The target is a bacterial HIT domain-containing protein.

Target sequence: MNKPCLICERVTLSKNGQNPYFIHEFEHSIFVIGDHQFHRGYSLILLKQHIRELHELPPGIQSALFQEVMLAGKALVNAFNPWKMNYACYGNDEPHIHWHLFPRYESDPDRKANPWHHVSEFKHHLITSQTAQNLAHKVTEHLSLLITR

Starting minibinder, 67 residues: SKAAEAMRLWLQLQKQMDADAKANGIDDDEQEVTIESLKKYLSPKSKELLKQLEEVTGDGEFFLIGQ

Nothing was tested at the bench; all structures and effects on binding are model predictions.

Round 1 tried E36S in the binder's second helix, where the glutamate hydrogen-bonded to target H124. It ranked worse than the starting design. Serine still touched H124 but lost the bond, probably because it is too short to reach.

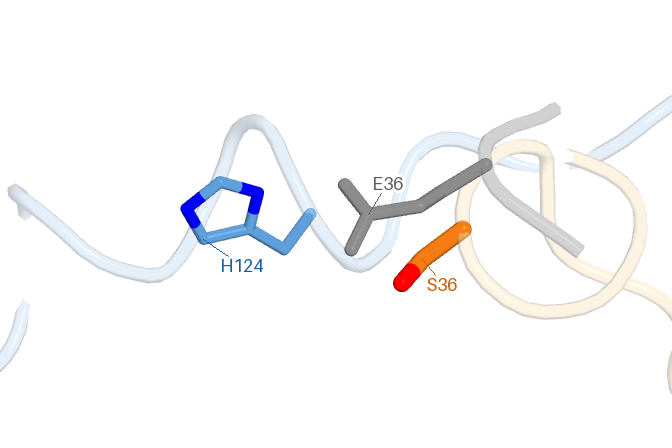
E36S beside target H124, with the old side chain gray, the new one orange and target residues blue. Here and below, any dashes link polar atoms that lie close in one sampled model; the discussion ignores those that don't recur across predictions.

Round 2, A3N, replaced a first-helix alanine resting against target P4 and E9. Predicted affinity was lower. Asparagine kept those neighbours without adding a hydrogen bond, so its polar group may have gone unsatisfied.

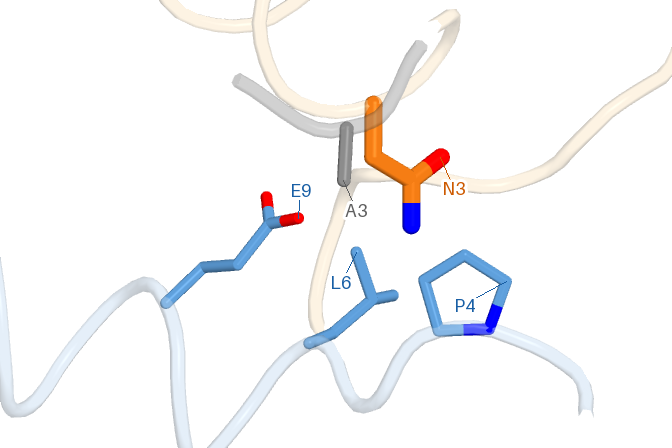
A3N with target P4, L6 and E9.

In round 3, E36F put an aromatic ring in place of the glutamate bonded to target H124. The design was less likely to bind, by the model. It could not be placed reliably, so there were no contacts to interpret, though phenylalanine, like serine, cannot reproduce glutamate's acidic tip.

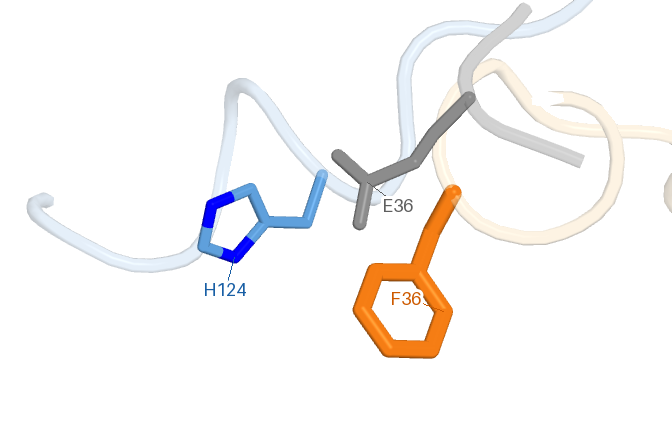
E36F near target H124.

Round 4 was D18M, removing a first-helix aspartate that hydrogen-bonded to target S129. This was predicted to be harmless, but no improvement, and was not kept. Methionine found no lasting partner and the binder shifted. Binder Q14 picked up a hydrogen bond to S129, which may have compensated.

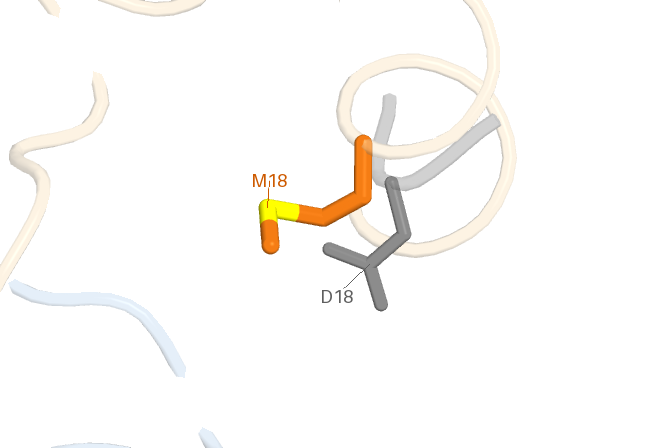
D18M with the old binder overlaid on the new pose and no target residue close enough to draw.

Round 5 brought D28P to the loop after the first helix, where the aspartate lay against target Q130. It ranked better and became the current lead. Proline kept that contact and its backbone hydrogen-bonded to target N134, while binder D29 gained a side-chain bond there too. The loop seems to have settled more favorably against this target helix.

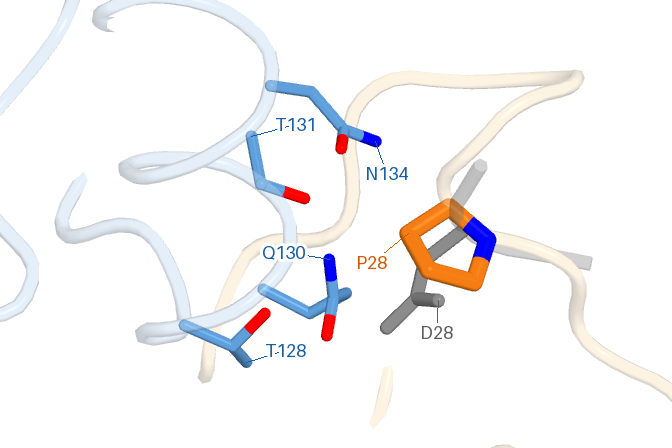
D28P among target T128, Q130, T131 and N134.

Round 6 combined W10G/D18Q in the first helix. The tryptophan had leaned on target Y21, and the aspartate had bonded to target S129. Together the changes were predicted to be harmful. The pose moved, glycine offered no lasting contact, and glutamine touched target T128 and bonded to the Q130 backbone. Glycine tends to destabilize helices, but neither change can be blamed separately.

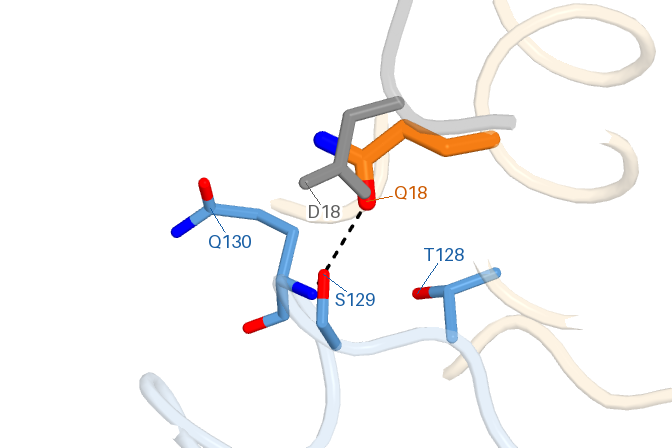
D18Q, from W10G/D18Q, with target T128, S129 and Q130.

Round 7 tested E61V/G66I in the binder's C-terminal tail. E61 only grazed target L6, and the G66 backbone hydrogen-bonded to target W116. Predicted affinity was much higher, making this the current lead. Valine met target L126, and isoleucine lay against target I7, D93 and E94. The tail rearranged, with binder F62 reaching target K123. Burying more nonpolar surface is a plausible reason, though the two changes were never separated.

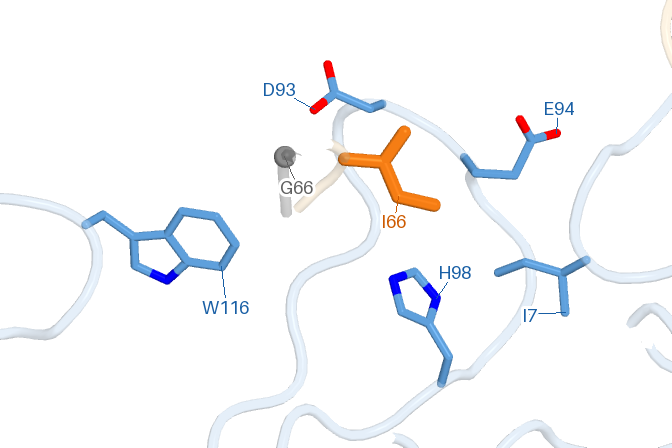
G66I, from E61V/G66I, with target I7, D93, E94, H98 and W116.

Round 8, F62D, replaced the tail phenylalanine lying against target K123 and L126. The ranking was about the same, and the current lead stayed. Aspartate only brushed K123 and formed no salt bridge, suggesting that the ring's contacts were dispensable.

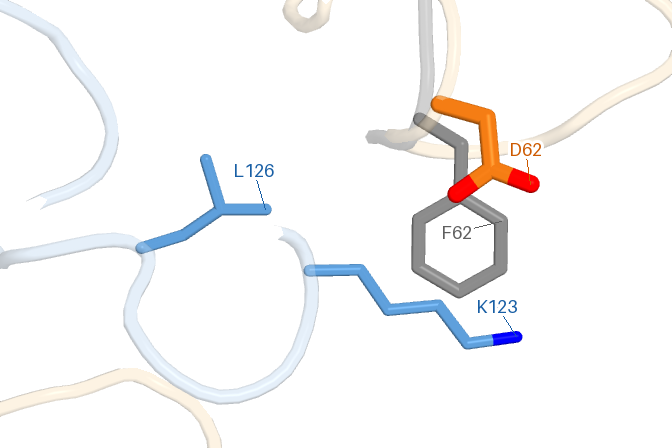
F62D beside target K123 and L126.

Round 9 tried D18L. By now the aspartate hydrogen-bonded to both target S129 and the backbone of target Q130. The model made this design far less likely to bind. Leucine held no lasting contact, and the pose shifted. Since methionine had been tolerated in the starting design, the aspartate may have mattered more once it also bonded to Q130.

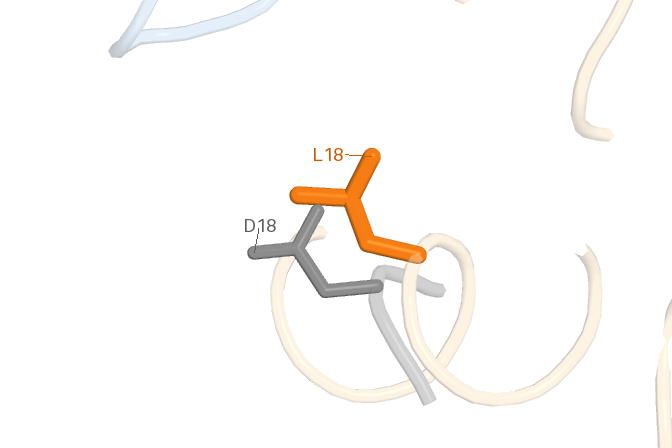
D18L with the old binder overlaid on the new pose and no target residue within drawing range.

In round 10, P28S changed the loop proline that touched target Q130 and bonded through its backbone to target N134. Predicted affinity was essentially unchanged, and proline was retained. Serine kept both interactions, so the earlier gain probably owed more to removing aspartate than to proline's rigidity.

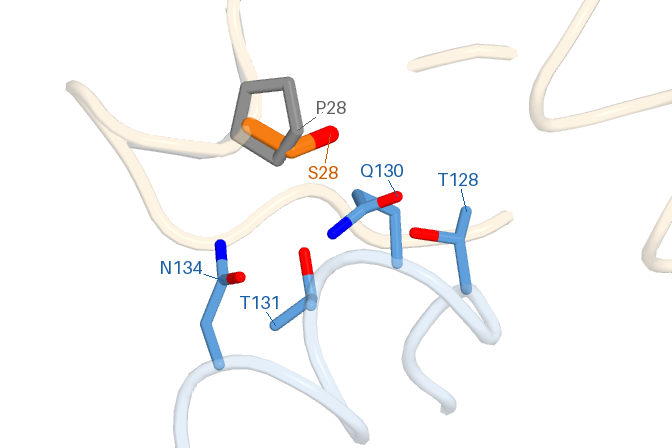
P28S among target T128, Q130, T131 and N134.

Round 11 was L64Y, at a tail leucine nestled against target D35 and L126. It ranked far worse. Tyrosine made only glancing contact with target V119, while binder V61 and F62 came away from target L126 and K123, respectively. The larger ring probably did not fit and displaced the tail.

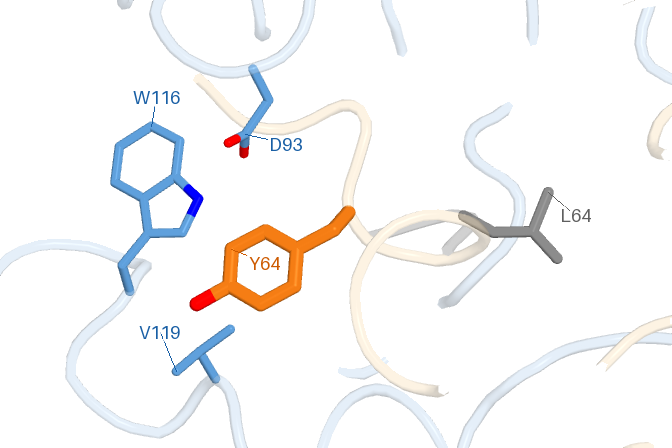
L64Y near target D93, W116 and V119, with the old binder overlaid on the new pose.

Round 12 paired F63M/L64N, where the phenylalanine touched target L6 and the leucine touched target D35 and L126. The pair was predicted to be very harmful. Methionine kept L6 and added target R10, but asparagine only skimmed target H36 and F122, and binder V61 again lost L126. That is consistent with a need for leucine at 64, although F63M may share the blame.

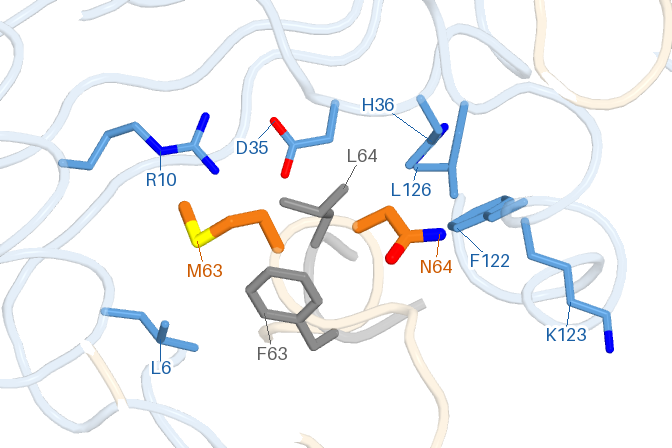
F63M/L64N with target L6, R10, D35, H36, F122, K123 and L126, and the old binder overlaid on the new pose.

Round 13, Q14S, shortened a first-helix glutamine that touched target T128 and S129 and hydrogen-bonded to target Y21 and the I127 and S129 backbones. The result was more likely to bind, by the model, and became the current lead. Serine kept T128 and S129 and made a backbone-to-backbone bond with S129. Binder W10 now bonded to Y21, and binder D18 to T128 and the S129 backbone. The smaller residue probably let the helix sit closer to this target loop.

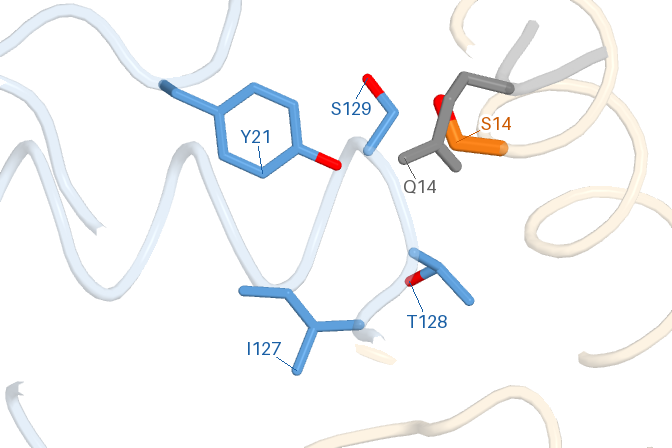
Q14S with target Y21, I127, T128 and S129.

Round 14 tried L38N in the second helix, where leucine had only marginal contact with target T128. Predicted affinity fell. Asparagine had no stable target partner, and binder S14 traded its backbone-to-backbone bond with target S129 for side-chain bonds. The leucine may help hold the binder's own helices in position.

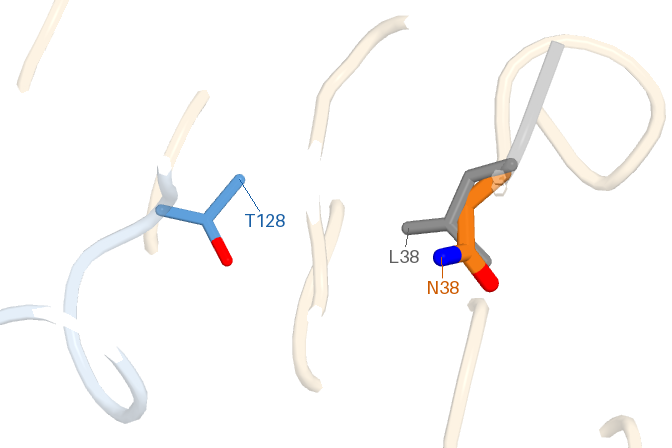
L38N near target T128.

Round 15 made A4I/I65V. The first-helix alanine touched target E9, and the tail isoleucine lay against target F122 and K123. This ranked worse. The new I4 added target P4 and C5, but V65 lost K123 and binder I66 lost target D93. A looser tail might have outweighed the helix's gains, though neither change was tried alone.

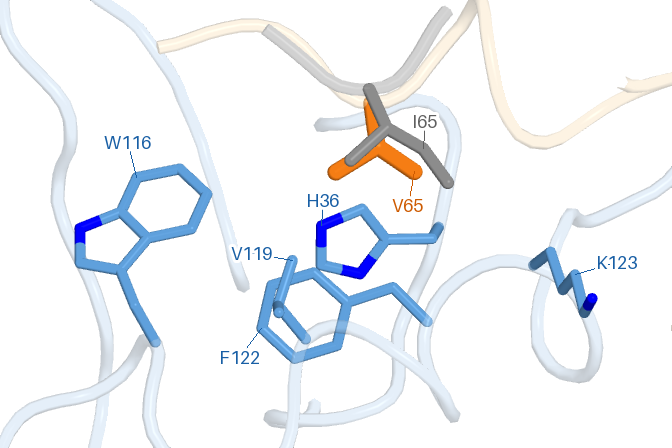
I65V, from A4I/I65V, with target H36, W116, V119, F122 and K123.

In round 16, K15P replaced a first-helix lysine that just brushed target S129. Predicted affinity dropped sharply. Proline's contact was equally faint, but neighbouring binder S14 lost target T128 and its backbone-to-backbone bond with S129. Proline cannot donate a helical hydrogen bond, so it likely distorted this stretch.

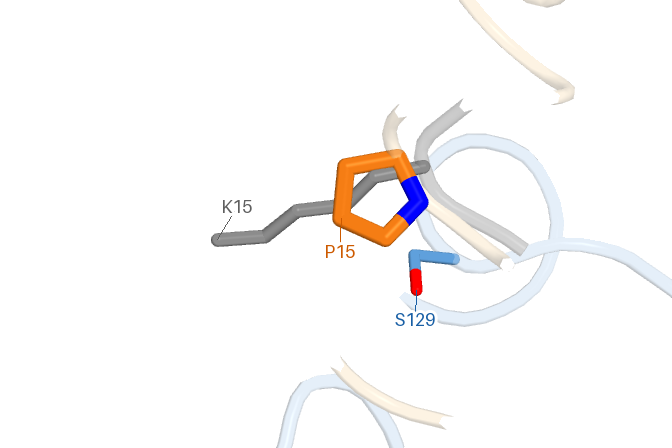
K15P beside target S129.

Round 17, L38Q, returned to the leucine at the edge of target T128. The change was predicted to be harmful. Glutamine found no lasting partner, and binder S14 and D18 both lost close contact with target S129. The resemblance to L38N supports a structural role for a nonpolar residue here.

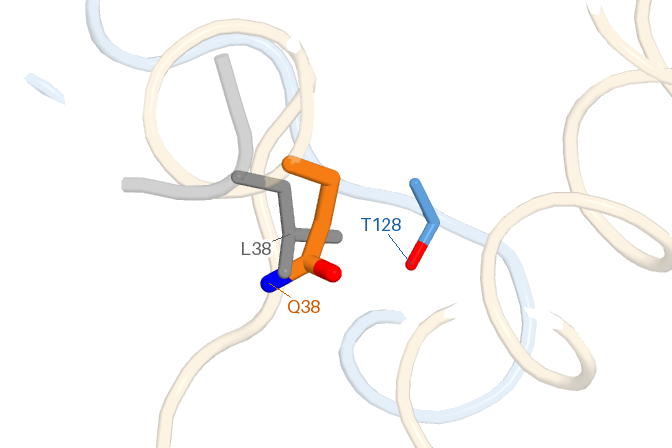
L38Q near target T128.

Round 18 tested D18F, with the aspartate now hydrogen-bonded to target T128 and the S129 and Q130 backbones. It ranked much worse. Phenylalanine merely rested on Q130, and binder P28 lost both Q130 and target N134. The ring could not replace the hydrogen bonds and probably crowded the binder's loop as well.

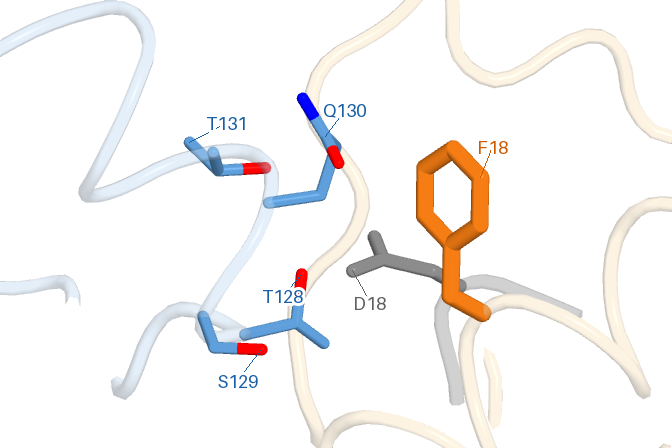
D18F with target T128, S129, Q130 and T131.

Round 19 was S14E, at the serine tucked against target T128 and S129. Binding became much less likely, by the model. Glutamate hydrogen-bonded to target Y21, but binder W10 lost its own bond there, and binder D18 lost its bond to the S129 backbone. As with glutamine, a long side chain seems to have disrupted the closer fit, and the charge may have added to the cost.

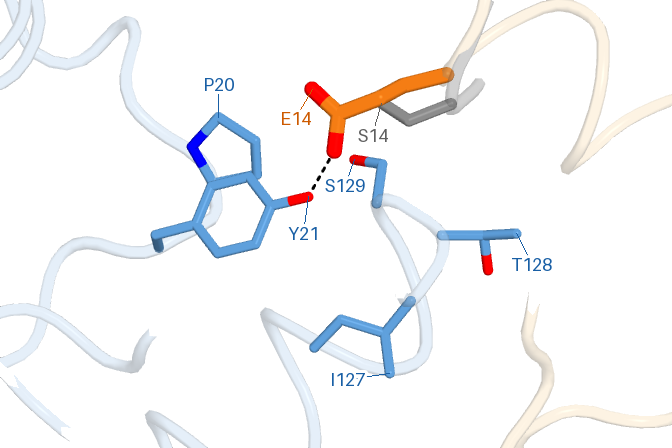
S14E with target P20, Y21, I127, T128 and S129.

The best design overall came from round 13 and carried Q14S/D28P/E61V/G66I. It ranked far better than the start, with a confidently predicted interface.

Final sequence: SKAAEAMRLWLQLSKQMDADAKANGIDPDEQEVTIESLKKYLSPKSKELLKQLEEVTGDGVFFLIIQ

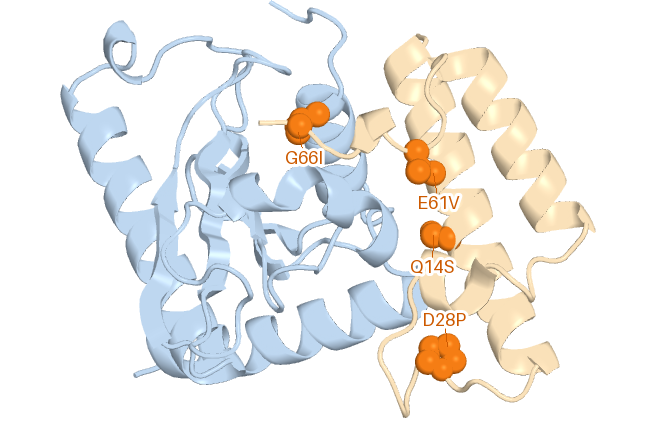
The whole final complex, with the target pale blue, the binder pale orange and side chains that differ from the start as orange spheres.

Along the target's H124 to N134 stretch, the predictions favor a close fit built on hydrogen bonds. That means a small serine at binder position 14, aspartate at 18 facing target T128 to Q130, proline or serine at 28 near target N134, and glutamate at 36 to reach target H124. Binder V33 and I35 bonded to this stretch through their backbones, but were never varied.

In the tail, the predictions favor aliphatic side chains: leucine at 64 against target D35 and L126, the V61 and I66 pair against target L126 and I7, and tentatively isoleucine at 65 against target F122 and K123. Position 62 tolerated either phenylalanine or aspartate.

They argue against long side chains at binder position 14, leucine or phenylalanine at 18, tyrosine at 64 and asparagine at 3. They also disfavor proline at 15 and polar amides at 38, positions that hardly met the target but probably kept the contacting residues in place.